Scientist: A tryptophan sits in a loop at this site on ZapA, a cell division protein from Enterobacteriaceae. What surrounds it?

Target: MTAKIGPITVTLDMRWHVARSREVLEELQRRVSELSPRISEDDALRTLLLDMTFDYLKAKSQVEQTTE

Starting binder, a 93-residue minibinder: SLEKLRKILKELLKEIKEFDKEANASENPDVALIKFEASVLKDAAEDLIERIEKLEKKGKSSPEIEEIIESQIDTIYYRFFLAKKLFKKILAS

Colleague: That is the target's Trp16, beside Val18; both meet the binder's first and third helices. The third also runs along a strand and leucine-rich helices, while the second lies against the target's Thr53 and Tyr56. All structures and effects on binding here are computed, not measured.

Scientist: With the starting binder as the reference, can A44R with L86F be regarded as beneficial?

Colleague: No, it is predicted to be highly detrimental. The binder's Ala44 touches the target's Tyr56, and its Leu86 meets the target's Leu45, Arg46 and Leu49. Either larger replacement might crowd its site, but the variant has no reliable pose to inspect.

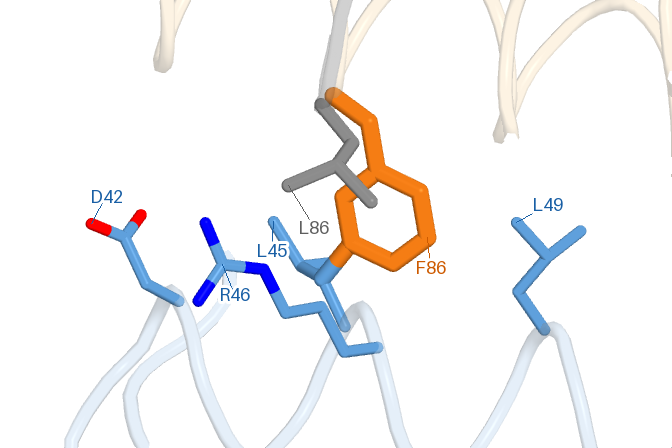
L86F near the target's Leu45, Arg46 and Leu49, with the old side chain gray, the new orange and target residues blue. Dashes in these pictures mark polar contacts in a single prediction; a bond that most other predictions lack is treated as absent in the text.

Scientist: Is binding diminished in the I8W, E11L variant?

Colleague: Yes, sharply, in the prediction. Both positions in the binder's first helix touch the target's Trp16. The bulky new Trp8 keeps that contact but loses the target's Val18, and Leu11 makes no lasting contact, suggesting a poorer fit around the loop.

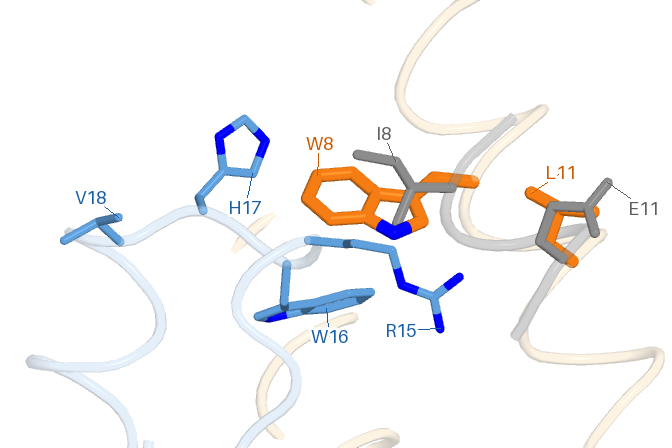
I8W and E11L near the target's Trp16 and Val18.

Scientist: Do E37L and Y77K reduce affinity?

Colleague: Yes, predicted affinity falls steeply, and no dependable pose emerges. The binder's Glu37 hydrogen-bonds to the target's Thr53, which leucine's side chain cannot do. Its Tyr77 lies against the target's Leu12 and Trp16 and bonds to the Asp13 backbone; lysine is a poor substitute for that ring.

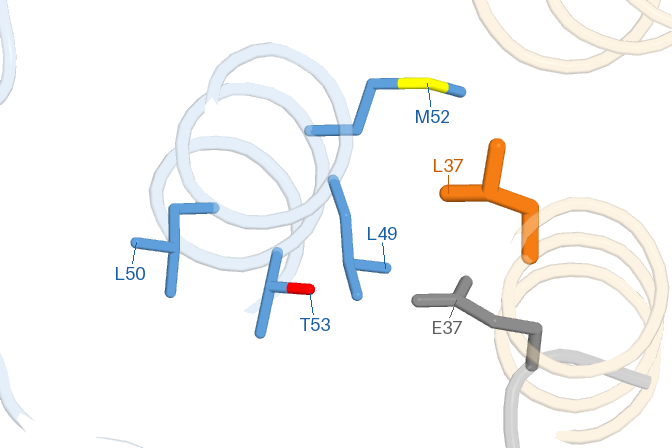
E37L near the target's Leu49 and Thr53.

Scientist: Gain, loss or no change from E37R with L86F?

Colleague: A large predicted loss, with the pose unresolved. One mutation reverses a charge beside the target's Leu49 and Thr53; the other again puts a ring by its Leu45. L86F recurs, but never alone.

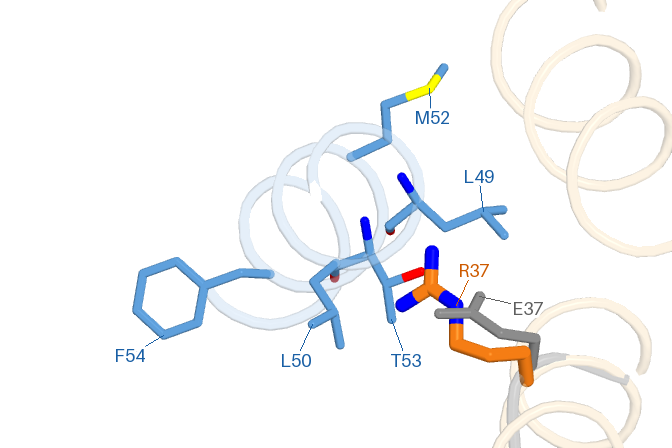
E37R, overlaid on the earlier pose, near the target's Leu49 and Thr53.

Scientist: Can E15Q with F81L be considered helpful?

Colleague: Yes, it is predicted to help, and this variant becomes the reference. The binder's Gln15 sheds a charge while still touching the target's Trp16. Its Leu81 keeps Val10 on the target's strand and gives up Thr11, while its Lys85 now rests on the target's Thr9. A smaller hydrophobic residue may suit the strand, though either mutation could be responsible.

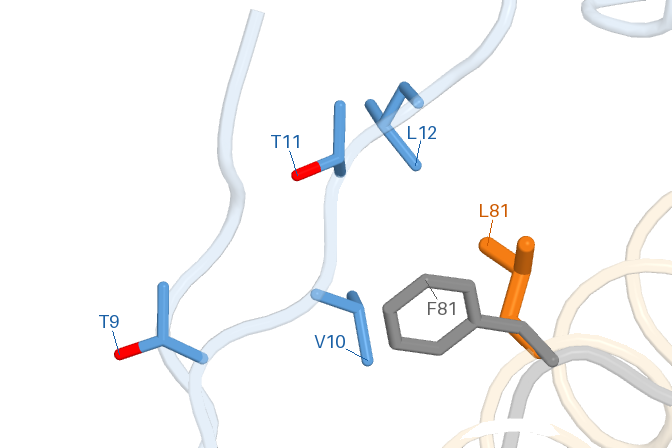
F81L near the target's Val10 and Thr11.

Scientist: Is binding diminished with V40L and L86H?

Colleague: Yes, greatly, by prediction, and the pose is uncertain. The binder's Val40 fits against the target's Thr53 and Tyr56, where leucine may be too long. Histidine at 86 brings polarity to the target's greasy Leu45 and Leu49.

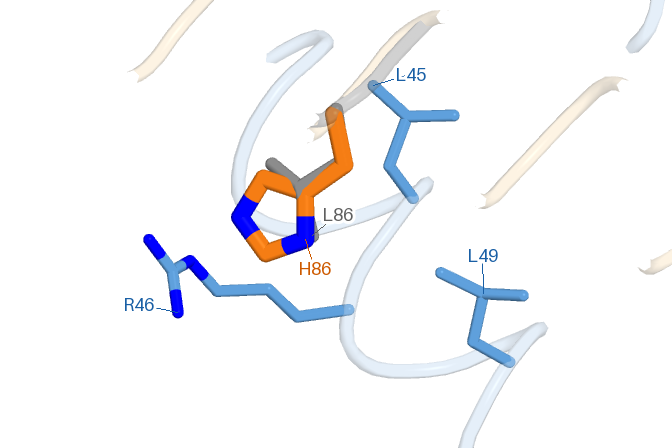
L86H, overlaid on the earlier pose, near the target's Leu45, Arg46 and Leu49.

Scientist: Do E37S and K89R lower affinity?

Colleague: No, they raise predicted affinity, and both join the reference. The binder's Ser37 keeps the target's Leu49 but gives up Thr53, so that hydrogen bond is dispensable here. Nearby, the binder's Phe36 and Val40 pick up the target's Phe54 and Leu57, perhaps because serine leaves room. Arg89 preserves lysine's salt bridges to the target's Glu41 and Asp42. The credit cannot be divided.

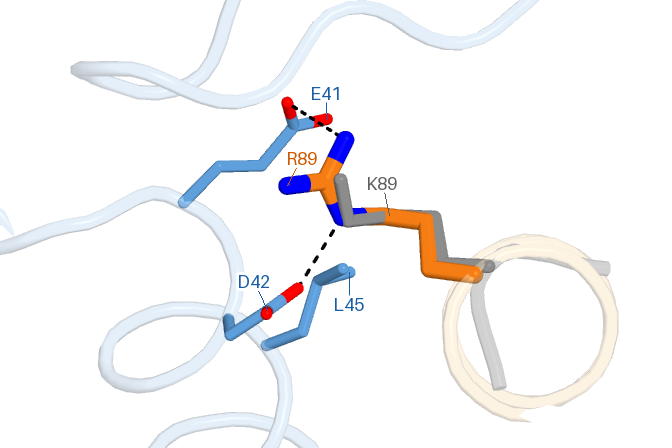
K89R near the target's Glu41, Asp42 and Leu45.

Scientist: Gain, loss or no change from L12R with Y78F?

Colleague: A predicted loss. The binder's Arg12 trades leucine's contact with the target's Trp16 for a salt bridge to Asp13, but also approaches the positive Arg15. Phe78 stays among the target's Leu12, Val24, Leu25 and Leu28, exchanging Ile5 for Ser21. The binder's first helix loses other loop contacts too, which the bridge apparently cannot offset.

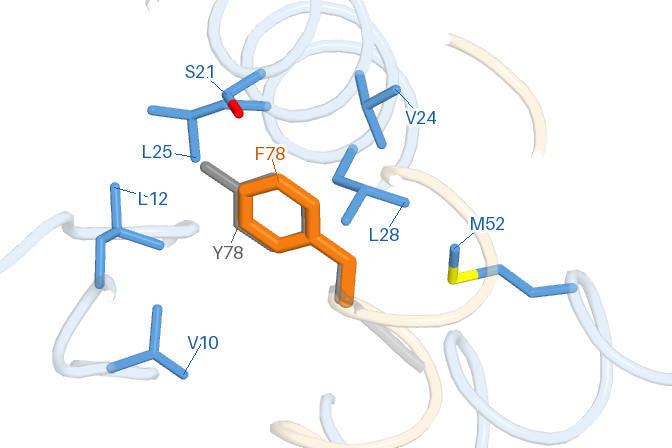
Y78F near the target's Leu12, Ser21, Val24, Leu25 and Leu28.

Scientist: Is S71Y with Y78D beneficial?

Colleague: No, it is expected to be very damaging, and the binder finds no clear placement. Its Ser71 only grazes the target's Glu23 and Val24, and tyrosine adds bulk there. Aspartate at 78 would put a charge in the hydrophobic pocket, probably at considerable cost.

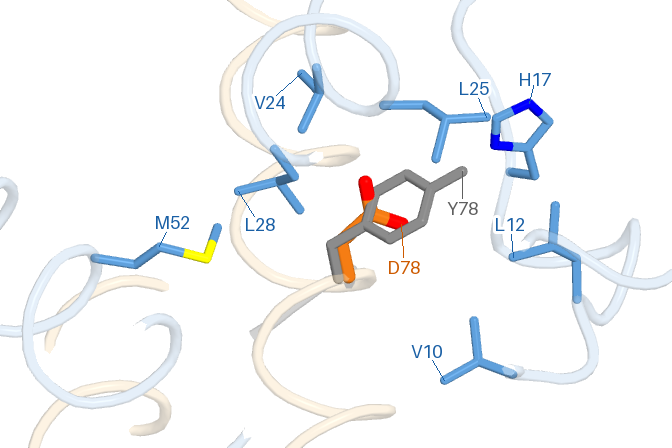
Y78D, overlaid on the earlier pose, near the target's Leu12, Val24, Leu25 and Leu28.

Scientist: Is binding weakened in the A44L, R79F variant?

Colleague: Yes, the modelled binding is weaker. The binder's Leu44 adds the target's Met52 to Tyr56, and its Phe79 reaches beyond Met52 to Leu28 and Leu48. Yet its Leu5 and Ile8 lose the target's Val18, and its Phe36 loses Phe54. The added bulk may shift the whole binder.

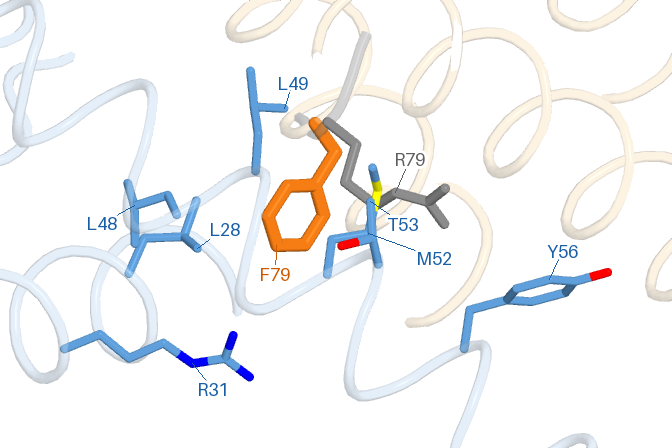
R79F near the target's Leu28, Leu48 and Met52.

Scientist: Do Y78E and L86Q reduce affinity?

Colleague: Yes, drastically, according to the prediction, which settles on no pose. Glutamate at 78 brings charge to the pocket by the target's Leu25, and glutamine at 86 brings an amide to its Leu45. Both plausibly spoil hydrophobic packing.

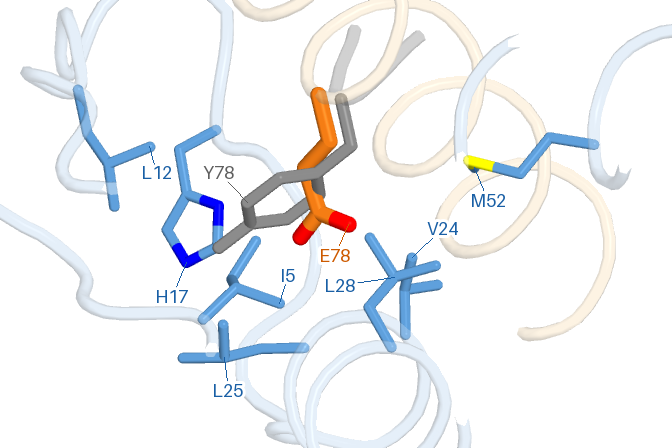
Y78E, overlaid on the earlier pose, near the target's Leu12, Val24, Leu25 and Leu28.

Scientist: Gain, loss or no change from E70Q with Y77K?

Colleague: A heavy computed loss. The binder's residue 70 moves from the target's Val18 to Arg20. Its Lys77 retains the target's Trp16 but loses Leu12, His17 and the Asp13 backbone bond. The first helix also slips from Val18, so tyrosine may help seat the loop.

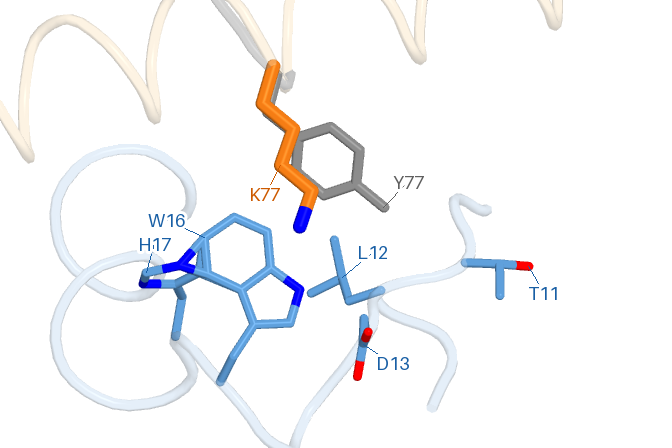
Y77K near the target's Leu12, Asp13, Trp16 and His17.

Scientist: Can Y77F with Y78F be regarded as an improvement?

Colleague: No, it is predicted to be detrimental. The binder's Phe77 touches only the target's Trp16 and, lacking a hydroxyl, drops the bond to Asp13. Phe78 again swaps the target's Ile5 for Ser21. Rings alone seem insufficient at this pair of positions.

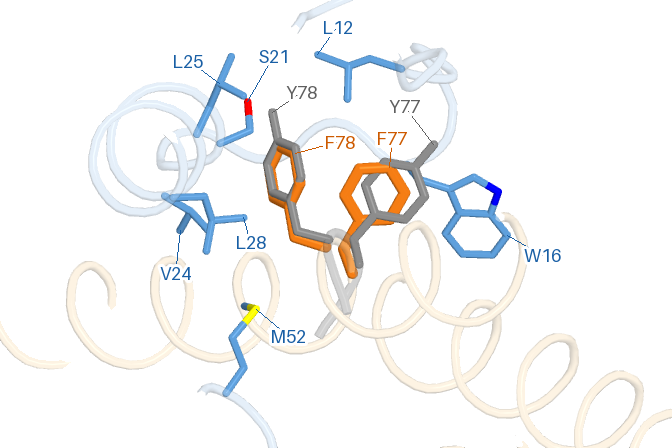
Y78F and Y77F near the target's Leu12, Trp16, Val24 and Leu25.

Scientist: Is binding diminished with L5E and L86R?

Colleague: Yes, severely, as computed, with no trustworthy pose. The binder's Leu5 covers the target's Val18, and its Leu86 meets the target's Leu45 and Arg46. Both become charged, and Arg86 might be repelled by Arg46.

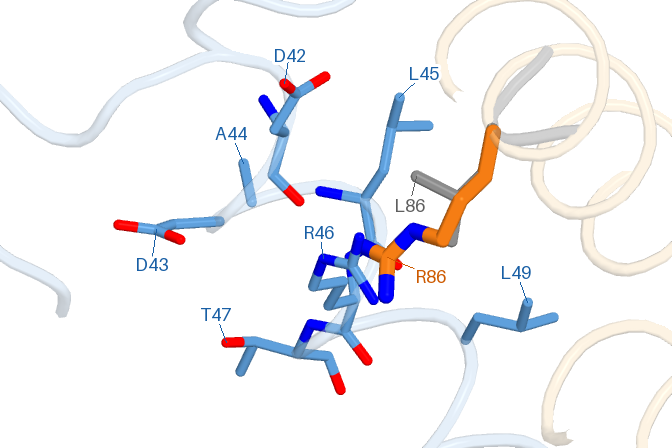
L86R, overlaid on the earlier pose, near the target's Leu45 and Arg46.

Scientist: Does Y78F with R79L cost affinity?

Colleague: Yes, a great deal of predicted affinity. The binder's Phe78 stays in its pocket, and Leu79 touches the target's Met52 as arginine does. The binder's Leu5 and Ile73 lose the target's Val18, while its Glu67 gains a salt bridge to the target's Arg20. These changes hardly explain so large a drop.

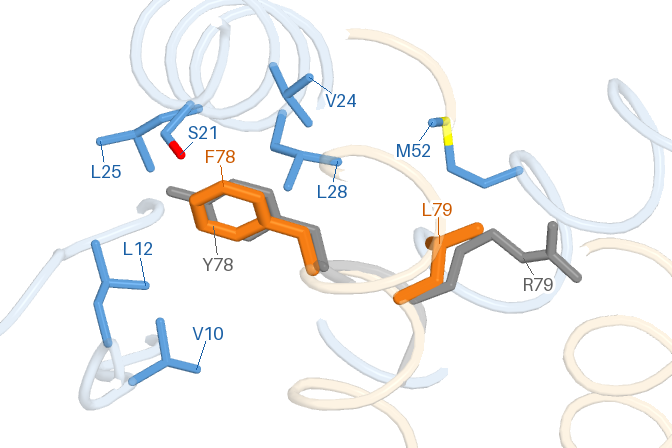
Y78F and R79L near the target's Val24, Leu25, Leu28 and Met52.

Scientist: Gain, loss or no change from E70R with D74I?

Colleague: Loss, in the model. The binder's Arg70 only brushes the target's Val18. Its Ile74 keeps the target's Val24 and trades Ala19 for Trp16, Arg20 and Ser21. Meanwhile the first helix loses contacts with Trp16 and Val18, so isoleucine may compete with it for the loop.

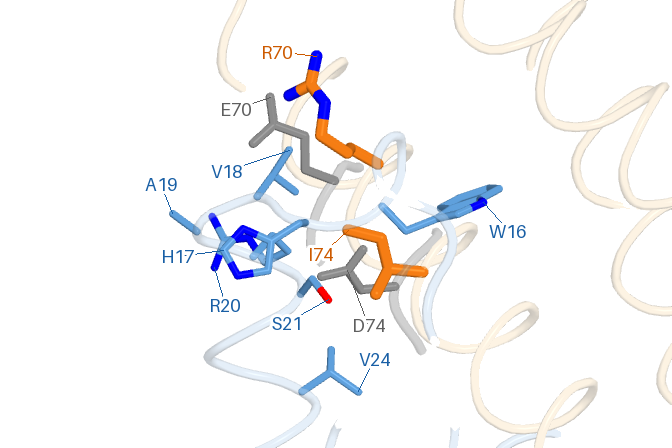
D74I and E70R near the target's Trp16, Val18, Arg20 and Val24.

Scientist: Is Y78F with L81Q favorable?

Colleague: No, it is predicted to be unfavorable. The binder's Phe78 again loses the target's Ile5. Its polar Gln81 leaves the target's Val10 and merely skims Thr11, suggesting that this strand prefers a hydrophobic partner.

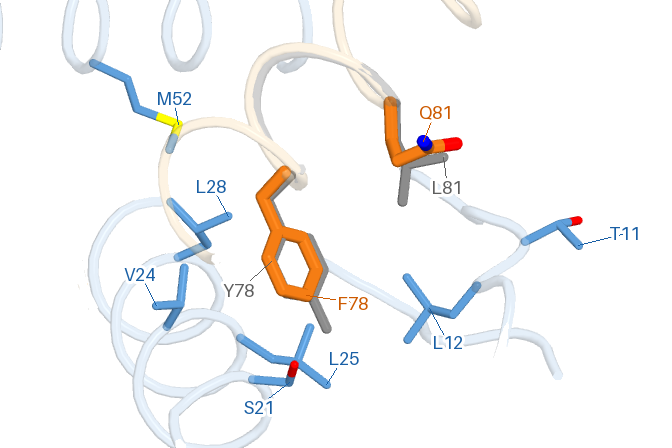
Y78F and L81Q near the target's Thr11, Leu12, Val24 and Leu25.

Scientist: Which design comes out best?

Colleague: The reference carrying E15Q, E37S, F81L and K89R. It is predicted to bind better than the start, with a confidently modelled interface.

Final binder: SLEKLRKILKELLKQIKEFDKEANASENPDVALIKFSASVLKDAAEDLIERIEKLEKKGKSSPEIEEIIESQIDTIYYRFLLAKKLFKRILAS

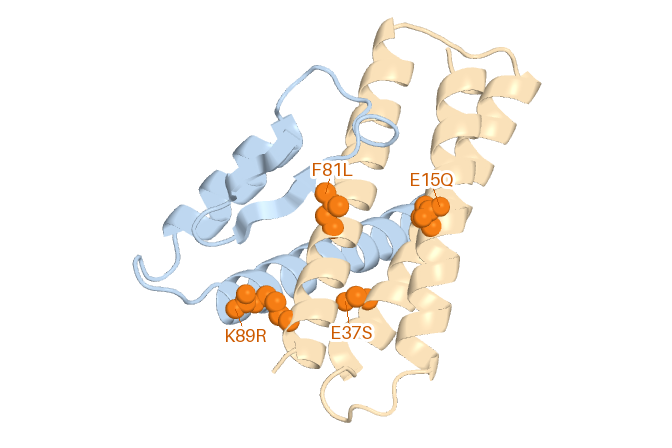
The final complex, with the target pale blue, the binder pale orange and side chains differing from the start as orange spheres.

Scientist: So what does this target want from a binder?

Colleague: The predictions favor tyrosines at binder positions 77 and 78, the first against the target's Trp16 loop and bonded to the Asp13 backbone, the second in the pocket around Val24, Leu25 and Leu28. They favor aliphatic residues at binder positions 5, 8 and 12 around the target's Trp16 and Val18, with glutamine at 15, and leucines at 81 and 86 against the target's Val10 and Leu45. Compact side chains suit binder positions 37, 40 and 44, arginine suits 79, and positive charges at 85 and 89 complement the target's acidic Glu41 and Asp42.

They disfavor charged or polar replacements at the hydrophobic contacts, phenylalanine in place of the tyrosines, and bulk that adds local contacts while loosening the hold on the loop. Since every mutation comes paired with another, each single-position preference remains an inference.